# Nanobody edits against Immunity protein 51

The target is Immunity protein 51 from Microbacteriaceae, or possibly one domain of it.

Target sequence: MSERHEPATRRDFVVDGETFSLTIRADSFQFTWIKGPNPDYGFGGTLAGAGTEADRAAMLANLMTDQEATSQIRAFLKDIDPATGYLWD

Starting nanobody, numbered sequentially along the chain: EVQLVESGGGLVQPGGSLTLSCAASGFTFSGFDMAWYRQAPGKKRELVAYIMPGGNADYMDSVKGRFTISRDNAKNSVYLQMNSLRAEDTAVYYCAKTGGVSGRGGSPGYEYWGQGTLVTVSS

This is the structural model for those sequences.
Amino acid sequence: MSERHEPATRRDFVVDGETFSLTIRADSFQFTWIKGPNPDYGFGGTLAGAGTEADRAAMLANLMTDQEATSQIRAFLKDIDPATGYLWD
Amino acid sequence: EVQLVESGGGLVQPGGSLTLSCAASGFTFSGFDMAWYRQAPGKKRELVAYIMPGGNADYMDSVKGRFTISRDNAKNSVYLQMNSLRAEDTAVYYCAKTGGVSGRGGSPGYEYWGQGTLVTVSS
């Protein structure tokens, strides 16, 4: 069967009624808020510096479990200003 | 105006222990990944330990079992407990914020660094 290819994978999450798409590209991750109040708004990060790209990608895969992703999404939503749909200033 | 201030470095004998602390301000600490990096003289900066907001952590192989990264989101602080220190652990240690918002004027993935704290492991 087909095998997963770098550079990107995608997993979708529903947290507290909101849908996010997690895209992982090697040592980077991006959560995009699907049909949220503001187009393409979200959050993400990059592991930099250590080892090869493969080492950093393996570390990210170990760290970003479904439970961790859900926790990050919930924390992000908790800090959203409901009037604007952006993080509080 | 992101500020990261490392502390706790010093001179220690091989086999000893140190706890590094990092006080963070200027961002919503609980929403960001945090990390410790180190740089020895003449070497590239390397990732030592990484911790996500949910508490999942991982380490470079040479420090696994000896170093522990932790965070206290209520205190906007990240820590590195270093045990069984060796001469090769001698370096300036940097706290780093990774990640960020995207879309509205933000870009994910850019790191911010503190000024560093020196750890010297020597007899």

Structures and outcomes are computed rather than measured, with each effect reflecting how a prediction model rates the interface.

## 1. What does Gly54→Lys/Gly100→Met/Gly109→Asn do?

This mutant scores below the starting design, which remains the incumbent. Originally, the backbones of binder Gly54 and Gly100 hydrogen-bond to target Glu68 and Gly44 respectively, while binder Gly109 grazes the target strand from Gly44 to Thr46. Adding side chains may crowd these close approaches, but the mutant cannot be placed reliably enough to tell.

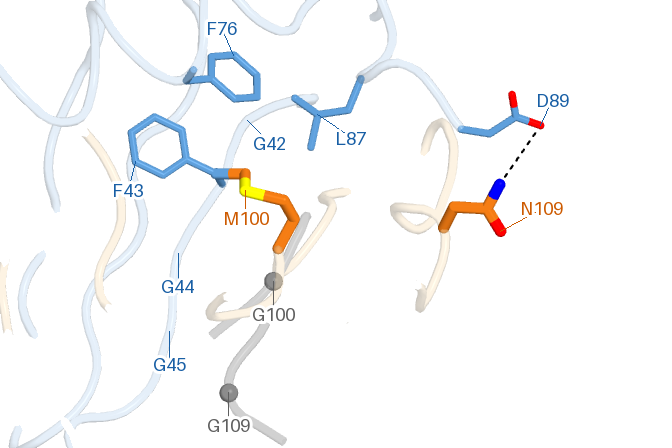
Gly100→Met/Gly109→Asn near target Gly42 to Gly45, with old side chains in gray, new ones in orange and target residues in blue. Here and below, any dashes link polar atoms that lie close in one sampled model; a bond that most other predictions lack is treated as absent in the text.

## 2. How does Gly99→Thr/Arg104→Phe fare?

Predicted binding is reduced, and neither CDR3 edit is kept. In the incumbent, Gly99 lightly touches target Gly44 and Gly45, and binder Arg104 rests against target Tyr41 and Tyr86. Phenylalanine could in principle suit those rings, but the mutant's placement is uncertain and the cause remains open.

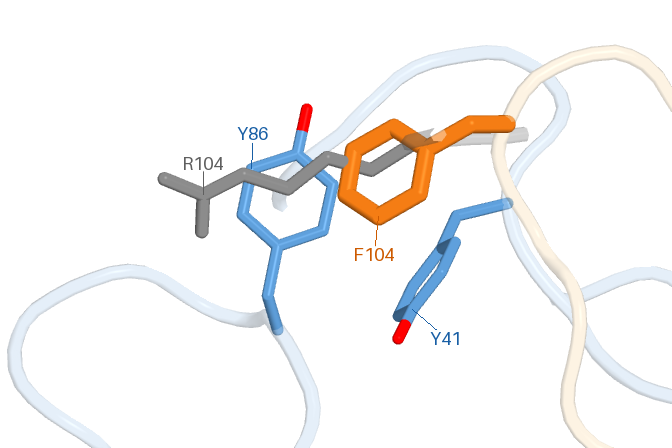
Arg104→Phe beside target Tyr41 and Tyr86.

## 3. What follows from Asp58→Leu/Ser102→Arg?

The mutant is a poorer predicted binder and is set aside. Binder Asp58 normally contacts target Met59 and Leu63 and hydrogen-bonds to Asn62, while binder Ser102 bonds to target Gln30 and the Gly42 backbone. Leucine's side chain cannot hydrogen-bond, and arginine is far longer than serine. Either could matter, though there is no dependable mutant structure to check.

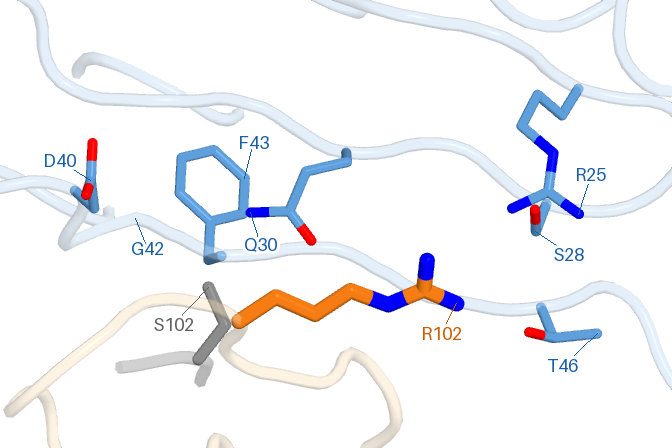
Ser102→Arg near target Gln30, Asp40 and Gly42.

## 4. Does Asp33→Ile/Met52→Ala/Ser102→His make a difference?

Predicted binding is essentially unchanged, so the incumbent stays. Binder Ile33 meets target Gln72 more fully than aspartate does. Binder His102 keeps the backbone pairing with target Gly42 and trades serine's other hydrogen bonds for ones to the target backbone at Phe31, Asp40 and Phe43.

However, the short Ala52 no longer reaches target Leu63 or Met64, and binder Asn56 loses its hydrogen bonds. Gains and losses may cancel.

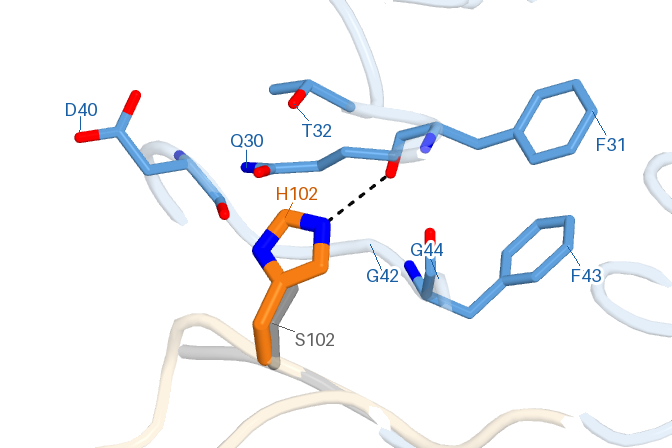
Ser102→His among target Gln30, Phe31, Asp40, Gly42 and Phe43.

## 5. What happens with Ser30→Arg/Met52→Phe?

The modelled interface improves, and this mutant becomes the incumbent. In CDR1, Arg30 forms a salt bridge with target Asp79, where serine has no steady partner. In CDR2, Phe52 retains methionine's contacts with target Leu63, Met64 and Glu68 and adds Phe29.

The charge pair and an aromatic ring in a largely hydrophobic patch plausibly outweigh the hydrogen bonds lost by binder Gly54 and Asn56, though the edits' shares cannot be separated.

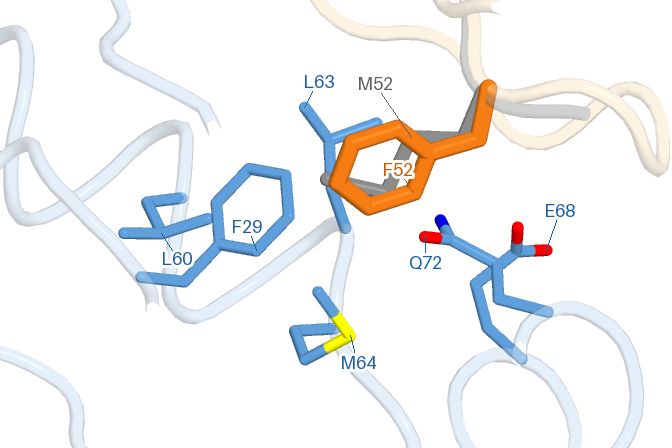
Met52→Phe among target Phe29, Leu63, Met64 and Glu68.

## 6. How does Thr28→Pro/Gly100→Thr compare?

It scores below the incumbent and is dropped. Binder Pro28 settles against target Asp79 and Leu87, and binder Thr100 adds a hydrogen bond to the backbone of target Gly44. Meanwhile, binder Val101 and Pro108 lose contact with target Leu87 and Gly44 respectively. A branched side chain at position 100 may disturb CDR3 more than the extra bond repays.

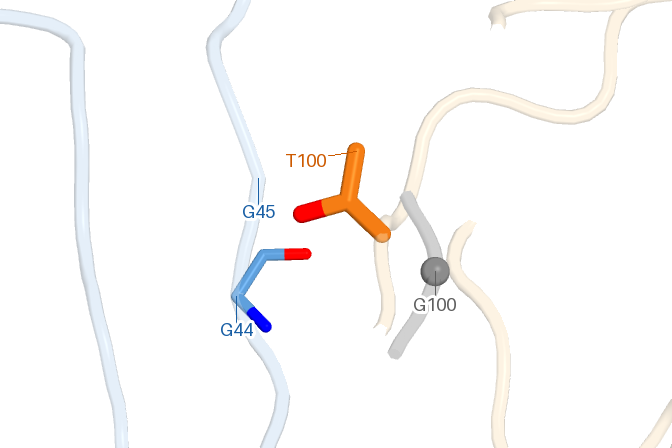
Gly100→Thr beside target Gly44 and Gly45.

## 7. What is the effect of Thr28→Lys/Glu111→Phe?

Predicted binding is improved, and both edits carry forward. Binder Lys28 lies against target Asp79 and Trp88, whereas threonine only brushes Asp79. Binder Phe111 replaces a glutamate that has no regular contact and leans on target Thr46.

Elsewhere, binder Thr98 pairs its backbone with target Thr46, and binder Tyr110 covers target Gly44 and Gly45 as binder Pro108 loses contact. Glycines leave a strand's backbone exposed, which may suit a flat aromatic ring.

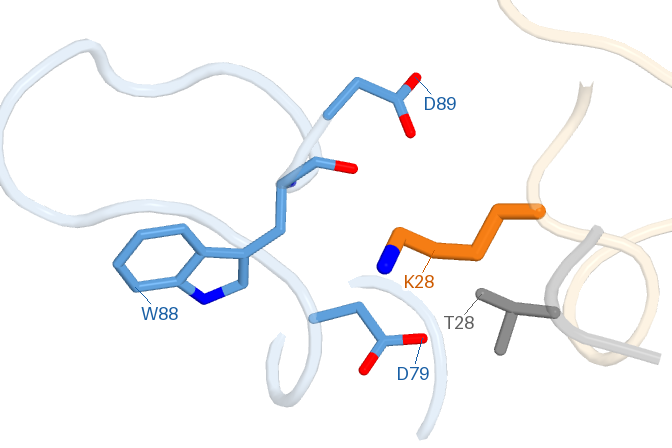
Thr28→Lys near target Asp79, Trp88 and Asp89.

## 8. Where does Gly31→Ile/Phe32→Leu/Asp33→Ser rank?

This CDR1 mutant scores above the incumbent and replaces it. Unlike glycine, binder Ile31 reaches the hydrophobic target residues Phe76 and Leu87. Binder Leu32 gives up phenylalanine's contact with target Leu87, and position 33 stays peripheral. Binder Lys28 also exchanges target Asp79 for Leu87, while binder Phe52 gains target Gln72. Better coverage of the hydrophobic patch is a reasonable explanation, but no edit is tested alone.

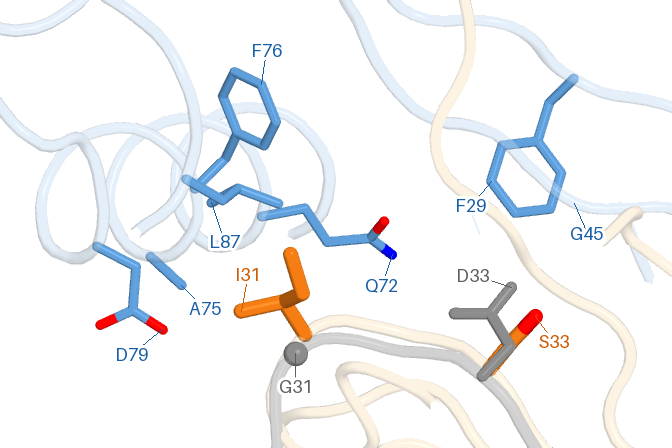
Gly31→Ile/Asp33→Ser near target Phe29, Gly45, Phe76 and Leu87.

## 9. What comes of Asn56→Ile/Val101→Asp?

The modelled interface deteriorates, so the incumbent stands. Binder Ile56 swaps a hydrogen bond to target Glu68 for contact with Leu63. Binder Asp101 keeps valine's neighbours, target Tyr41 and Leu87, and hydrogen-bonds to the tyrosine. Partly burying a charge there may cost more than that bond returns. The bond from binder Asp58 to target Asn62 also disappears.

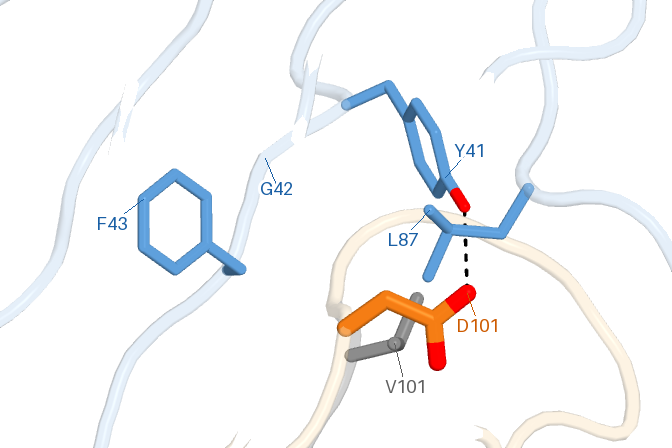
Val101→Asp beside target Tyr41 and Leu87.

## 10. What does Thr98→Glu/Tyr110→Pro change?

The mutant is a far poorer predicted binder and is discarded. Binder Glu98 loses the backbone pairing with target Thr46. Binder Pro110 retains neither tyrosine's hydrogen bond to target Gln30 nor its cover over Gly44 and Gly45. The nanobody also shifts on the target, suggesting that these strand contacts together help position it.

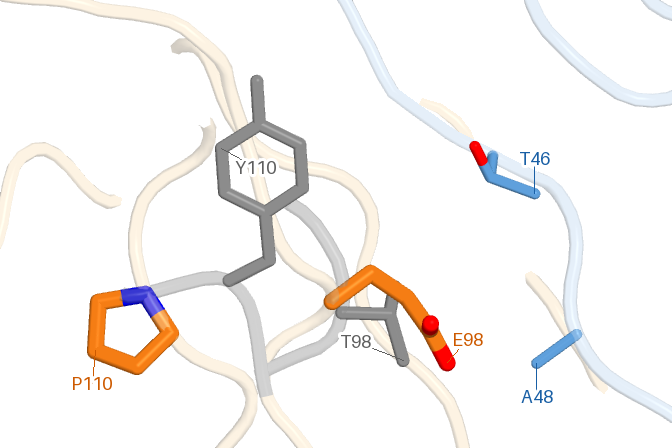
Thr98→Glu/Tyr110→Pro near target Thr46 and Ala48, with the old binder superimposed on the new pose.

## 11. How does Pro53→Leu/Asp58→Leu turn out?

Predicted binding is greatly reduced, and neither edit is retained. Binder position 53 moves from target Gln72 to Ala75 and Phe76. Binder Leu58 still touches target Met59 and Leu63 and adds target Leu47, but forfeits the hydrogen bond to Asn62. The new hydrophobic contacts may not make up for that bond and for proline's restraint on CDR2.

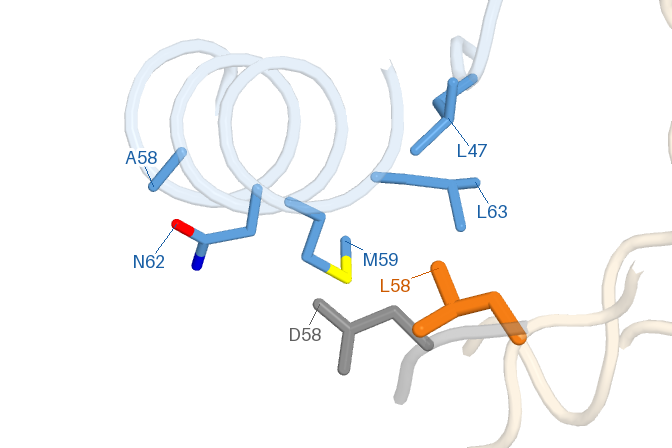
Asp58→Leu among target Leu47, Met59, Asn62 and Leu63.

## 12. What about Lys28→Thr/Asp58→Leu/Tyr110→Pro?

It scores below the incumbent, which stays. Binder Thr28 touches target Leu87 but lacks lysine's hydrogen bond to the Trp88 backbone. Binder Leu58 again loses the bond to target Asn62, and binder Pro110 has no lasting contact. The decline is smaller than in mutants 10 and 11, hinting that Thr98→Glu and Pro53→Leu contribute to those larger losses.

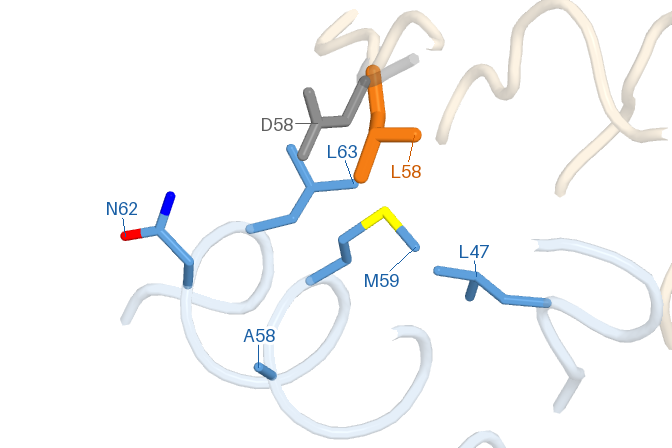
Asp58→Leu beside target Met59, Asn62 and Leu63.

## 13. What results from Ile31→Trp/Gly100→Gln?

The modelled interface deteriorates sharply, and the mutant is dropped. Binder Trp31 keeps contact with target Phe76 and Leu87 and adds a hydrogen bond to Asp79, while binder Gln100 preserves the backbone pairing with target Gly44.

The losses lie elsewhere: binder Tyr110 releases target Gln30 and Gly44, and binder Asp58 loses its bond to target Asn62. The added bulk may unsettle other parts of the interface.

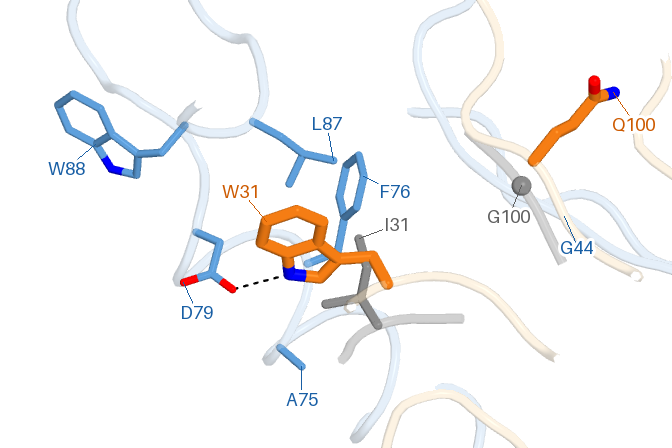
Ile31→Trp/Gly100→Gln near target Gly44, Phe76, Asp79 and Leu87.

## 14. How does Phe52→Leu/Thr98→Met/Tyr110→Pro perform?

It is a poorer predicted binder and is not adopted. Binder Leu52 keeps phenylalanine's contacts except target Gln72, and binder Pro110 again loses those of tyrosine. Binder Met98 preserves the backbone bond to target Thr46 and touches target Leu47, which may help explain the milder decline than in mutant 10.

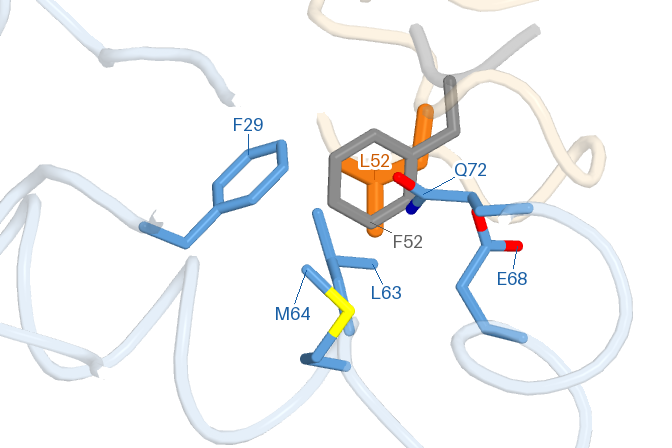
Phe52→Leu among target Phe29, Leu63, Met64, Glu68 and Gln72.

## 15. What does Pro53→Gln/Arg104→Met/Phe111→Arg bring?

Predicted binding is reduced, leaving the incumbent in place. Binder Gln53 still meets target Gln72, and binder Arg111 keeps target Thr46 while adding Ala48. Binder Met104 stays against target Tyr41 and Tyr86 but cannot reproduce arginine's salt bridge with Asp89. That is the clearest loss, although removing the proline or the aromatic ring could also count.

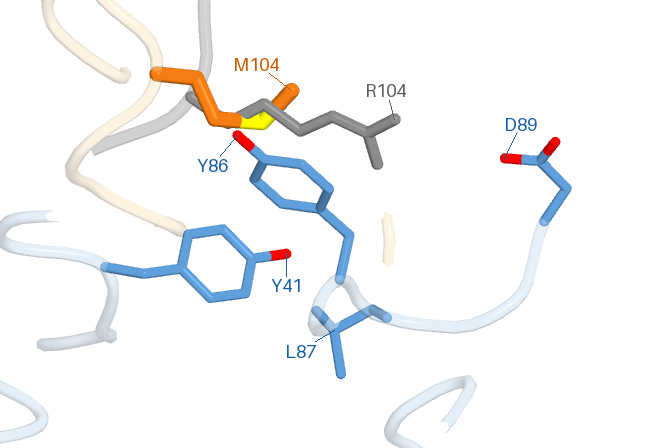
Arg104→Met near target Tyr41, Tyr86 and Asp89.

## 16. Where does Asp58→Asn/Tyr110→Gln land?

It scores far below the incumbent and is rejected. Binder Asn58 still touches target Met59 and Leu63 but makes no hydrogen bond to Asn62. Binder Gln110 holds none of tyrosine's contacts, and binder Arg104 loses target Tyr41. Both new amides can hydrogen-bond, so polarity alone seems insufficient at one or both positions.

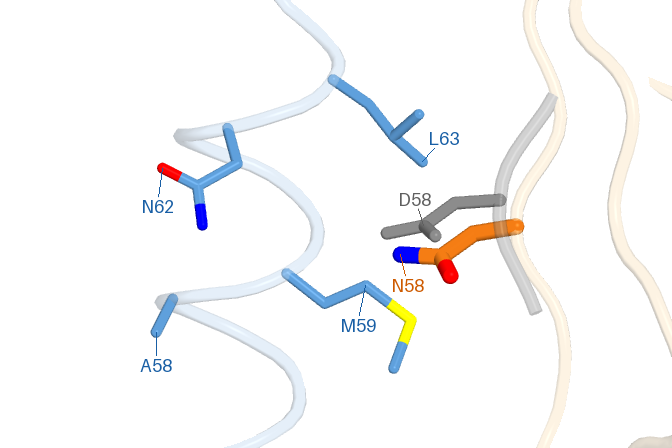
Asp58→Asn beside target Met59, Asn62 and Leu63.

## Which design ranks highest overall?

Mutant 8 ranks highest and is a far better predicted binder than the start. It carries Thr28→Lys/Ser30→Arg/Gly31→Ile/Phe32→Leu/Asp33→Ser/Met52→Phe/Glu111→Phe, and its interface is modelled with confidence.

Final sequence: EVQLVESGGGLVQPGGSLTLSCAASGFKFRILSMAWYRQAPGKKRELVAYIFPGGNADYMDSVKGRFTISRDNAKNSVYLQMNSLRAEDTAVYYCAKTGGVSGRGGSPGYFYWGQGTLVTVSS

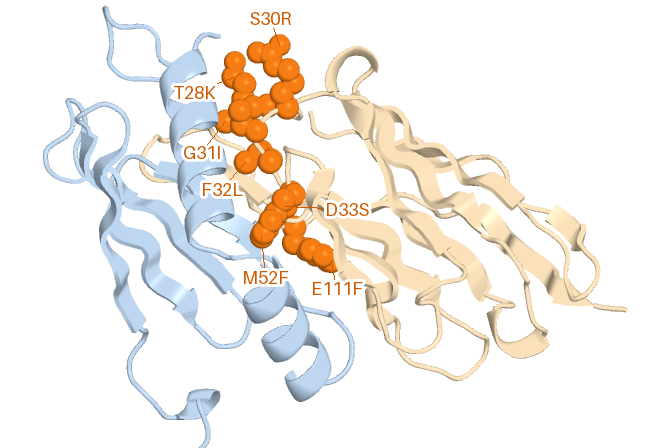
The final complex, with the target in pale blue, the binder in pale orange and side chains that differ from the start as orange spheres.

## What does this target want from a binder?

The predictions favor a CDR3 that runs closely along the target's glycine-rich strand, with binder Thr98, Gly100 and Ser102 pairing backbones with target Thr46, Gly44 and Gly42. Aromatic rings at binder positions 110 and 111 cover that strand. A small hydrophobic residue at 101 suits target Tyr41 and Leu87, while arginine at 104 offers both packing and a charge partner for target Asp89.

In CDR1, they favor long, positive side chains at 28 and 30, reaching the backbone of target Trp88 and the charge of Asp79, and a medium-sized hydrophobic residue at 31 for target Phe76 and Leu87. In CDR2, they favor an aromatic ring at 52 against target Phe29, Leu63 and Met64, proline at 53, and hydrogen bonds from binder Asn56 and Asp58 to target Glu68 and Asn62.

Because the edits come in groups, each preference is an inference. Still, every mutant that replaces binder Pro53, Asp58, Gly100, Arg104 or Tyr110 scores below its incumbent, as do those with a negative charge at 98 or 101. The predictions favor avoiding such changes and adding contacts where the existing strand pairing and polar bonds can largely stay intact.